# Nanobody designs against a Planctomycetota anti-sigma factor antagonist

Target, an anti-sigma factor antagonist from Planctomycetota (possibly one domain of it): MGPGASTALVEAVGDIDMQRSADFQRGLMEVLDRRPRQIVVDLSGVAYMDSSGVASLVKLLARVRREKIGLRLAGLTSRVRSVFEITRLDSVFDIFGSAQEALQP

Starting nanobody, numbered sequentially like the target: EVQLQESGGGLVQAGGSLRLSCAASGSISGYNSLGWYRQAPGKQREVVAVILQGLILFYVDSVKGRFTISRDNAKNTVYLQMNSLKPEDTAVYYCNVSPDLSGEDGEWGKGTLVTVSS

The predicted pose of the binder on its target:
């Protein structure tokens, strides 16, 4: 491991529902296994997310907090943002309007 | 056992664009990691961009915002669109399908050379 990427950019594509949430979680964990200092998760390609998708993000949050990795979410679509607001997760995550904003220091 | 063939490499001026293609001899939808790695002269092979678990597009820091990975499952093909190319992007680019981001237990293409001149 050399001096390398300190921020991992991940773009999620497609809906994150019960059928896909385990794969979503597994892919995120593979990225974290590369030991970034921060991960940016771009959700602009996600039109829909159910409770299983939300649970995957909560598990991600728990791991990044435990390992002291930065986590930023970006590009929440209107339906996904509504889910975050109803569940009050919008106050728990660092959320940005776009991946470009989230990649700034 | 899938066979991979890269195309689209070549010589390009800095700031230019290239599109790499990787045609697979069979279905690639069953692999957990599909994507592109590169090896510059005197360097170790590194991940460039991969599709993980069919859901996640991961990019190495140096190419984020400039490169885009995609695939066409009907054609068993993975693409890498490379924009705003820099001399440091000069490398042999390899296609890989594998169980994980390491690429070590996967199938590799023969590689295609990309040279970016200043």
């Amino acid at each position: 491991m050399g001096p390398g990427a300190s921020t991992a950019l991940v773009e999620a594509v497609g809906d994150i529902d019960m059928q896909r949430s385990a794969d979503f979680q597994r892919g995120l964990m593979e990225v974290l296994d590369r030991r970034p200092r921060q991960i940016v998760v771009d959700l602009s390609g996600v039109a829909y997310m159910d409770s299983s998708g939300v649970a995957s993000l909560v598990k991600l949050l728990a791991r990044v907090r435990r390992e002291k990795i930065g986590l930023r979410l970006a590009g929440l679509t209107s339906r996904v943002r509504s889910v975050f607001e109803i569940t009050r997760l919008d106050s728990v995550f660092d959320i940005f309007g776009s991946a470009q904003e989230a990649l700034q220091p | 056992e899938v066979q991979l063939q890269e195309s689209g490499g070549g010589l390009v001026q800095a700031g230019g664009s290239l599109r790499l293609s990787c045609a697979a001899s069979g279905s690639i939808s069953g692999y957990n990691s599909l994507g592109w790695y590169r090896q510059a002269p005197g360097k170790q092979r590194e991940v460039v961009a991969v599709i993980l678990q069919g859901l996640i597009l991961f990019y190495v820091d140096s190419v984020k915002g400039r490169f885009t990975i995609s695939r066409d499952n009907a054609k068993n093909t993975v693409y890498l669109q490379m924009n705003s190319l820099k001399p440091e992007d000069t490398a042999v680019y390899y296609c890989n399908v594998s169980p994980d981001l390491s690429g070590e237990d996967g199938e590799w293409g023969k590689g295609t050379l990309v040279t970016v001149s200043s």

All structures and binding outcomes here were computed, and none was measured.

## CDR2 and the nearby CDR3 contacts

Design 1 changed the nanobody's L to F at position 52, L to S at 55 and P to I at 99. It was a far poorer predicted binder than the starting sequence, which remained the working design. Binder L55 had rested against target R20, D23 and F24 while its backbone hydrogen-bonded to V13. Binder L52 and P99 had only grazed the helix around target E30. The variant could not be placed reliably, so its contacts offered no explanation.

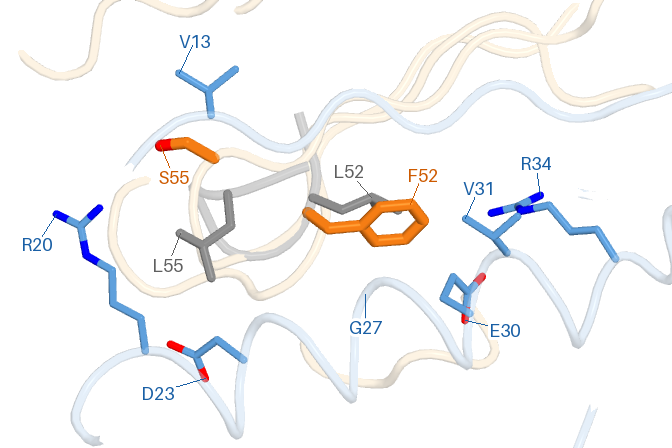
L to S at 55 and L to F at 52 near target V13, R20, D23, G27 and E30, with old side chains gray, new ones orange and target residues blue. Each close-up shows one of several predicted models, with close polar atoms joined by dashes; the discussion ignores those that don't recur across predictions.

Design 2 combined I to Y at position 56, F to D at 58 and L to H at 101. Predicted affinity fell sharply. Binder I56 had occupied a hydrophobic patch formed by target V10, F24, G27 and L28, F58 had covered target A8, V31 and R34, and L101 had also leaned on R34. No dependable pose emerged. A bulky ring at 56 or a charge at 58 could have suited these largely nonpolar surfaces badly, but neither was tested alone.

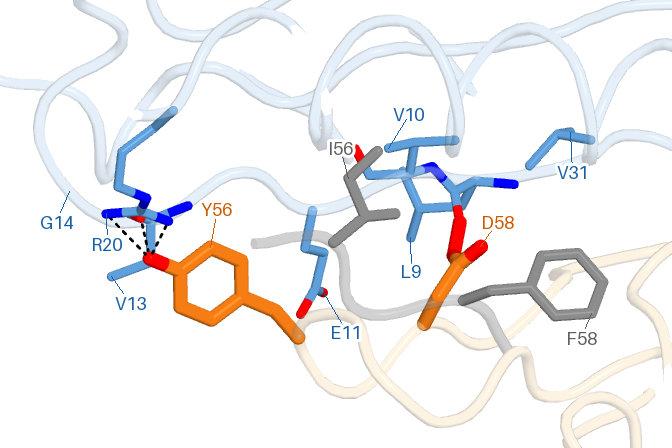
I to Y at 56 and F to D at 58, with target V10, V13, R20 and V31.

With L to K at position 57 and Y to D at 59, design 3 was far inferior by the score. Binder L57 had made a backbone hydrogen bond to target E11 and laid its side chain against E11 and V13, while Y59 had brushed target L9 and E11. Aspartate near E11 might have been repelled, and lysine might have covered V13 poorly. The binding geometry was too uncertain to tell.

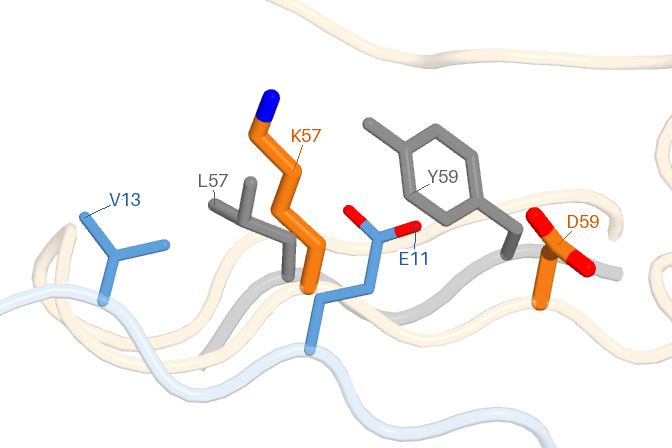
L to K at 57 and Y to D at 59, beside target E11 and V13.

Design 4 carried L to I at position 52, G to M at 54 and L to V at 57. Computed binding went down steeply, with no trustworthy pose. Binder G54 had sat just within reach of target V13, and methionine added a long side chain where there had been none. Crowding there was one possible cause, though branching close to the backbone at 52 and 57 could also have mattered.

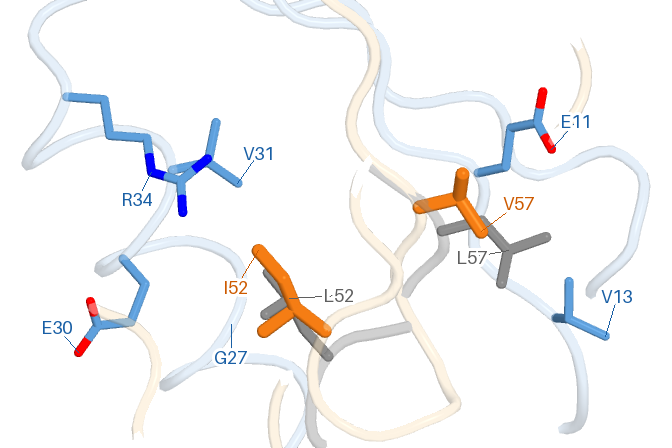
L to V at 57 and L to I at 52, with target E11, V13, G27, E30 and V31.

The substitutions in design 5 were G to L at position 54, I to P at 56 and L to N at 101. They were expected to reduce affinity greatly. The model found no convincing placement to compare with the old one, in which binder I56 filled the hydrophobic patch and the L101 backbone bonded to target E30. Removing a flexible glycine and adding a rigid proline may have distorted CDR2.

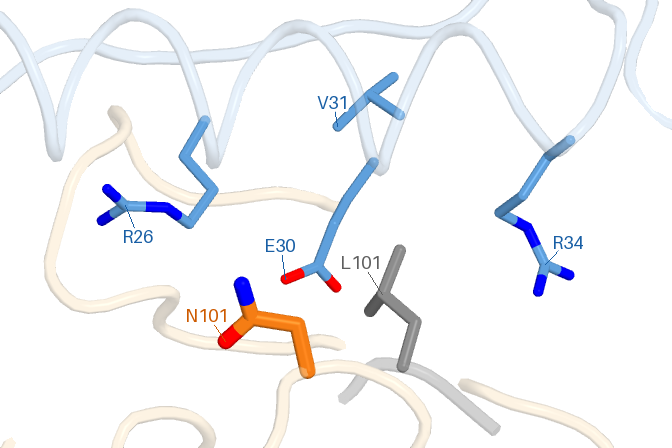
L to N at 101, laid onto the earlier design's pose, near target R26, E30, V31 and R34.

Design 6 changed F to V at position 58, P to L at 99 and L to K at 101. Predicted affinity stayed about level, and the substitutions were not kept. Binder V58 only skimmed target A8, L9, V10 and V31, and L99 made no consistent contact. Binder K101 gave up leucine's contacts with target E30 and R34 but formed a salt bridge with D33, while binder Q53 settled against E30. These gains may have offset the looser packing at 58.

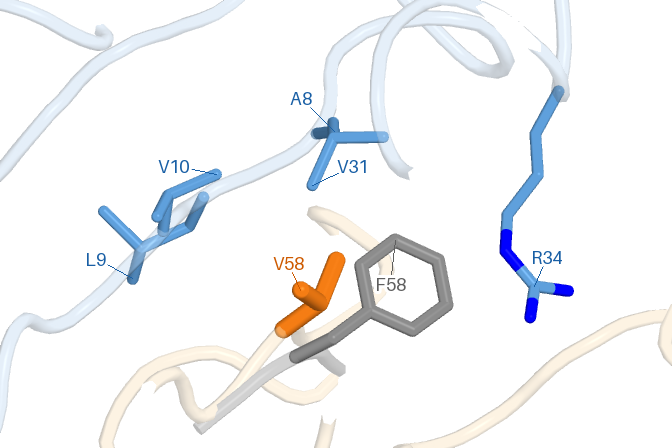
F to V at 58, among target A8, L9, V10, V31 and R34.

Design 7, with I to E at position 56, L to F at 57 and F to T at 58, was a much poorer predicted binder. It replaced the central hydrophobic run of CDR2 and yielded no reliable complex. Burying glutamate against target V10, F24 and L28 would be costly, and threonine offered less nonpolar surface to target A8 and V31. The result could not be assigned to any one substitution.

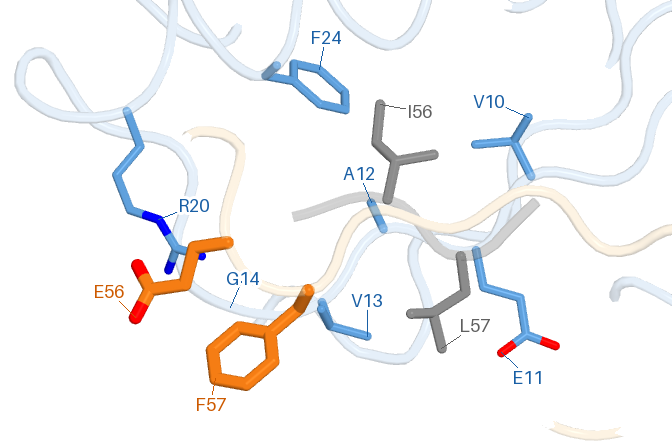
I to E at 56 and L to F at 57, laid onto the earlier design's pose, with target V10, E11, V13 and F24.

## The target strand and the patch beside it

Design 8 made a single substitution, L to Q at position 57. It was inferior by the score to the working design, still the starting sequence. Glutamine preserved the backbone hydrogen bond to target E11 but lost leucine's packing against E11 and V13. This suggested that backbone pairing was only part of the position's contribution, and that a nonpolar side chain over V13 also helped.

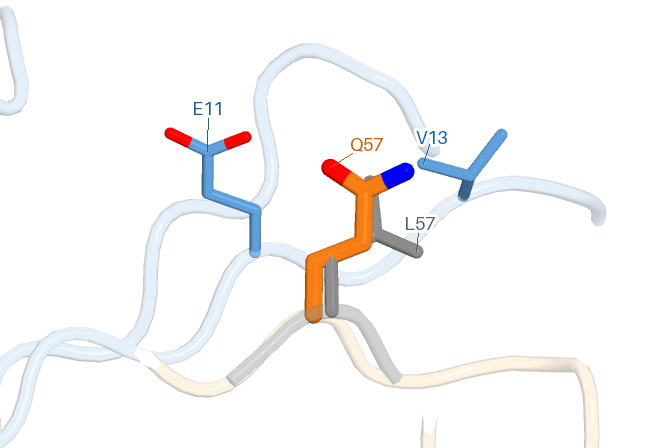
L to Q at 57, beside target E11 and V13.

Design 9 paired L to G at position 55 with I to L at 56. Predicted affinity rose greatly, and this became the working design. Binder G55 kept the backbone bond to target V13 while shedding the side-chain contacts with R20, D23 and F24. Binder L56 retained target V10, F24, G27 and L28 and reached A12 as well. Elsewhere, binder L52 closed onto target G27, and binder K64 lost contact with target L9.

Glycine may have eased the CDR2 turn, and leucine, which branches farther from the backbone than isoleucine, may have fitted the patch more fully. Their contributions were not separated, but the leucine contacts at 55 were evidently dispensable in this combination.

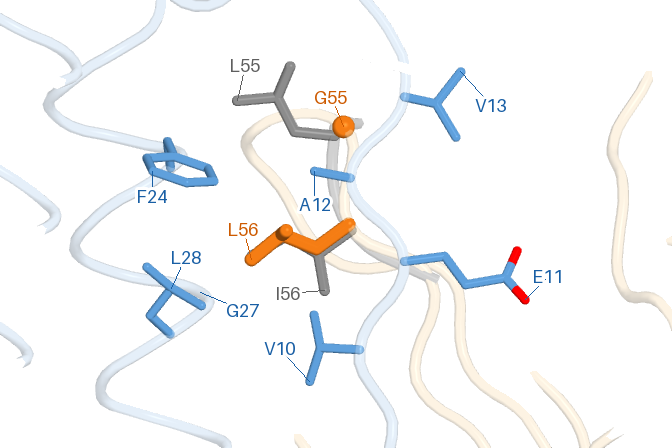
I to L at 56 and L to G at 55, with target V10, A12, V13, F24, G27 and L28.

## CDR3, the CDR2 turn and the strand pairing

In design 10, P to K at position 99 made computed binding go down, and proline was retained. Binder P99 had been only marginally in contact with target E30, and lysine found no stable partner despite that nearby negative charge. Binder L52 also lost its contact with target G27. Proline may have helped indirectly by shaping CDR3, although the direct contacts explained little.

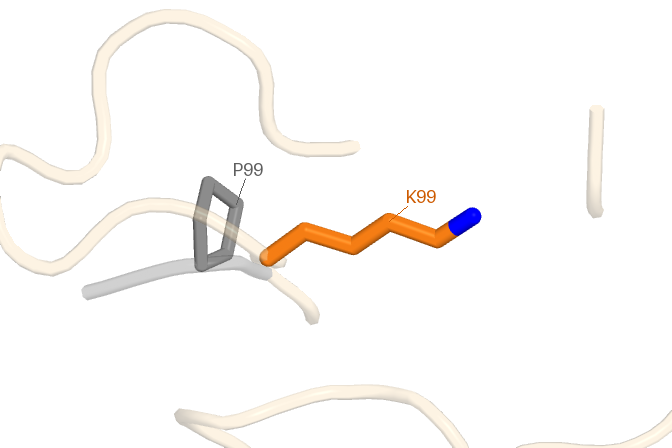
P to K at 99, with no target residue close enough to be drawn.

Design 11 changed L to D at position 57 and was expected to reduce affinity severely. Leucine's contacts with target E11 and V13 gave way to an uncertain pose. Aspartate probably combined two penalties, removing nonpolar cover from V13 and placing a negative charge beside E11. That reading agreed with the milder predicted loss from neutral glutamine.

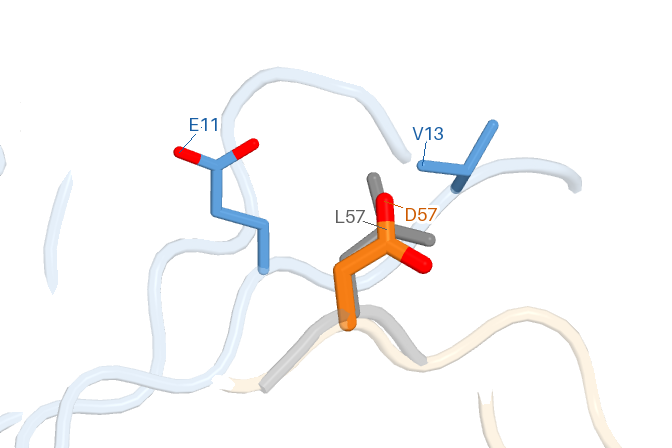
L to D at 57, laid onto the earlier design's pose, beside target E11 and V13.

Design 12 introduced G to N at position 54 and L to I at 57. It was far inferior by the score and could not be positioned with confidence. In the working design, binder G54 lay at the edge of contact with target D23 and F24, where asparagine may have lacked room. Isoleucine kept position 57 hydrophobic but changed its shape over target V13, so either substitution could have contributed.

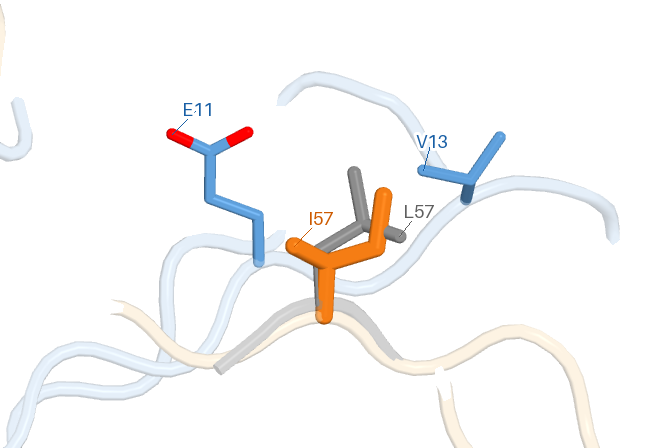
L to I at 57, laid onto the earlier design's pose, with target E11 and V13.

Design 13 had only G to S at position 54, and predicted affinity fell a long way. Serine made contact with target D23, and binder L101 gained a backbone hydrogen bond to target R34. However, binder Q53 lost D23, G55 lost its backbone bond to target V13, and L57 no longer lay against V13. Even a small side chain appeared to pull the turn off the target strand. The poor results of the designs containing methionine, leucine or asparagine at 54 were consistent with this.

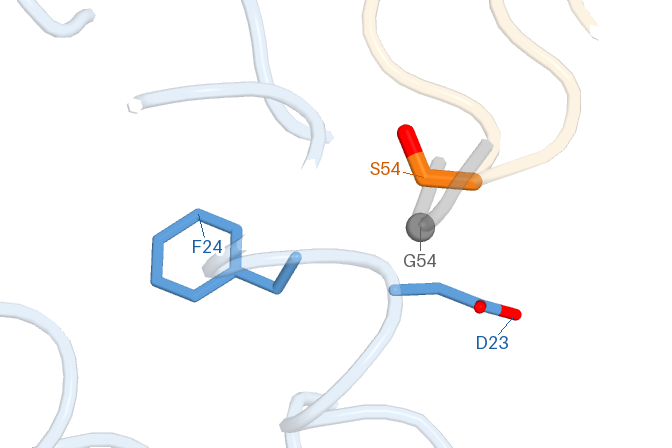
G to S at 54, next to target D23 and F24.

Design 14 combined G to P at position 55 with Y to R at 59. Computed binding went down heavily, leaving the working design unchanged. Binder G55 had paired with the backbone of target V13, while Y59 had paired with target L9 and rested against E11. No credible pose showed what replaced them. Proline lacks a backbone NH and restricts the turn, making it a plausible cause, but arginine's effect was not isolated.

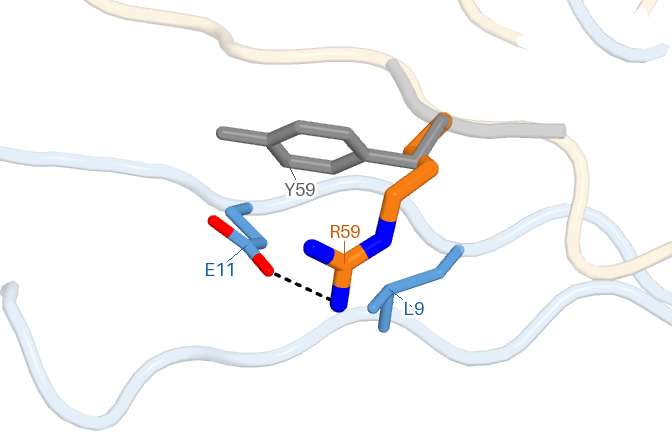
Y to R at 59, beside target L9 and E11.

## CDR2 side chains along the strand and helix

Design 15 changed S to T at position 29, Q to K at 53 and L to F at 57. It was a better predicted binder and became the working design, with all three substitutions carried forward. Position 29, in CDR1, had no lasting target contact before or after. Binder K53 stayed against target D23 but lost glutamine's contact with R26 and hydrogen bond to E30. Binder F57 kept the backbone bond to target E11 and the packing on V13, though not the packing on E11.

Lysine may have complemented acidic D23, although no salt bridge was seen, and the aromatic ring may have covered V13 well. The contacts alone did not explain the gain. F57 had also appeared in design 7, whose poor result now seemed more likely to stem from its other substitutions or its different background.

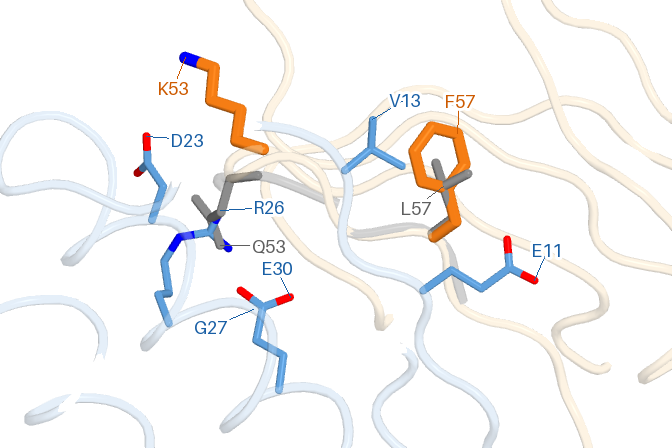
L to F at 57 and Q to K at 53, with target E11, V13, D23, R26 and E30.

Design 16 substituted F to L at position 58. This was expected to enhance affinity, and it was adopted. Leucine kept the contacts with target A8 and V31 and dropped the one with R34, which binder V47 also stopped touching. Since the gain came with less contact, the likely explanation was fit: leucine may have sat more easily than phenylalanine while still reaching surfaces that the shorter valine had only skimmed.

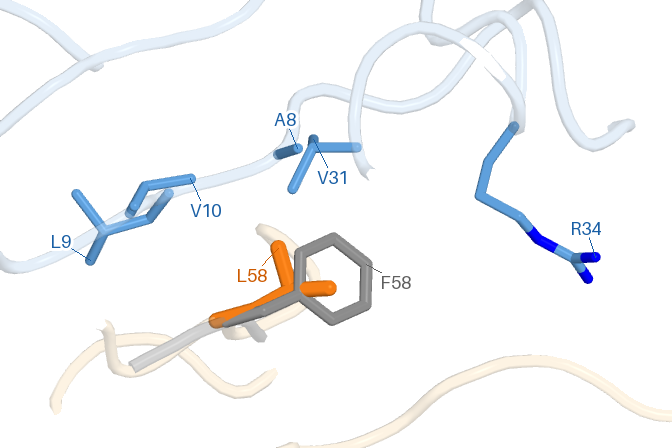
F to L at 58, among target A8, L9, V10, V31 and R34.

## The assembled interface

Design 16 was the best overall, a far better predicted binder than the start, with a confidently modelled interface. It carried T29, K53, G55, L56, F57 and L58.

Its sequence: EVQLQESGGGLVQAGGSLRLSCAASGSITGYNSLGWYRQAPGKQREVVAVILKGGLFLYVDSVKGRFTISRDNAKNTVYLQMNSLKPEDTAVYYCNVSPDLSGEDGEWGKGTLVTVSS

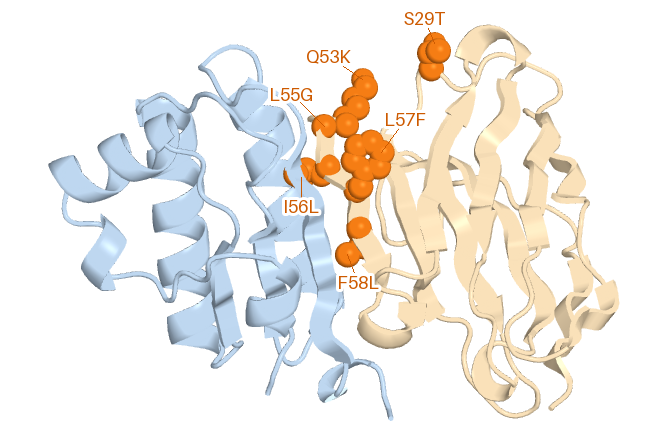
The whole final complex, with the target pale blue, the binder pale orange and side chains that differ from the start as orange spheres.

## What the predictions favor

The predictions favored a nanobody that ran along the target's strand, with backbone hydrogen bonds from binder G55, F57, Y59 and D61 to target V13, E11, L9 and T7, respectively. Hydrophobic side chains completed the core: leucine at 56 against target V10, A12, F24, G27 and L28, phenylalanine or leucine at 57 over V13, and leucine at 58 against A8 and V31. Glycine was preferred at 54, where the final backbone bonded to target R20. Glycine at 55 was supported together with L56.

Around that core, binder L52 met target G27, K53 met D23, and N32 and P99 met R26. Binder L101 lay against target E30, V31 and R34, and K64 against L9, Q100 and L103. The separate values of K53 and T29 remained unknown.

The clearest things to avoid, by the predictions, were even a small side chain at 54, glutamine or aspartate at 57, and lysine at 99. Proline at 55 or 56 and acidic residues at 56, 58 or 59 also looked unfavorable, though only in combinations. Modelled binding depended more on preserving the strand pairing and fitting the nonpolar surface beside it than on adding contacts.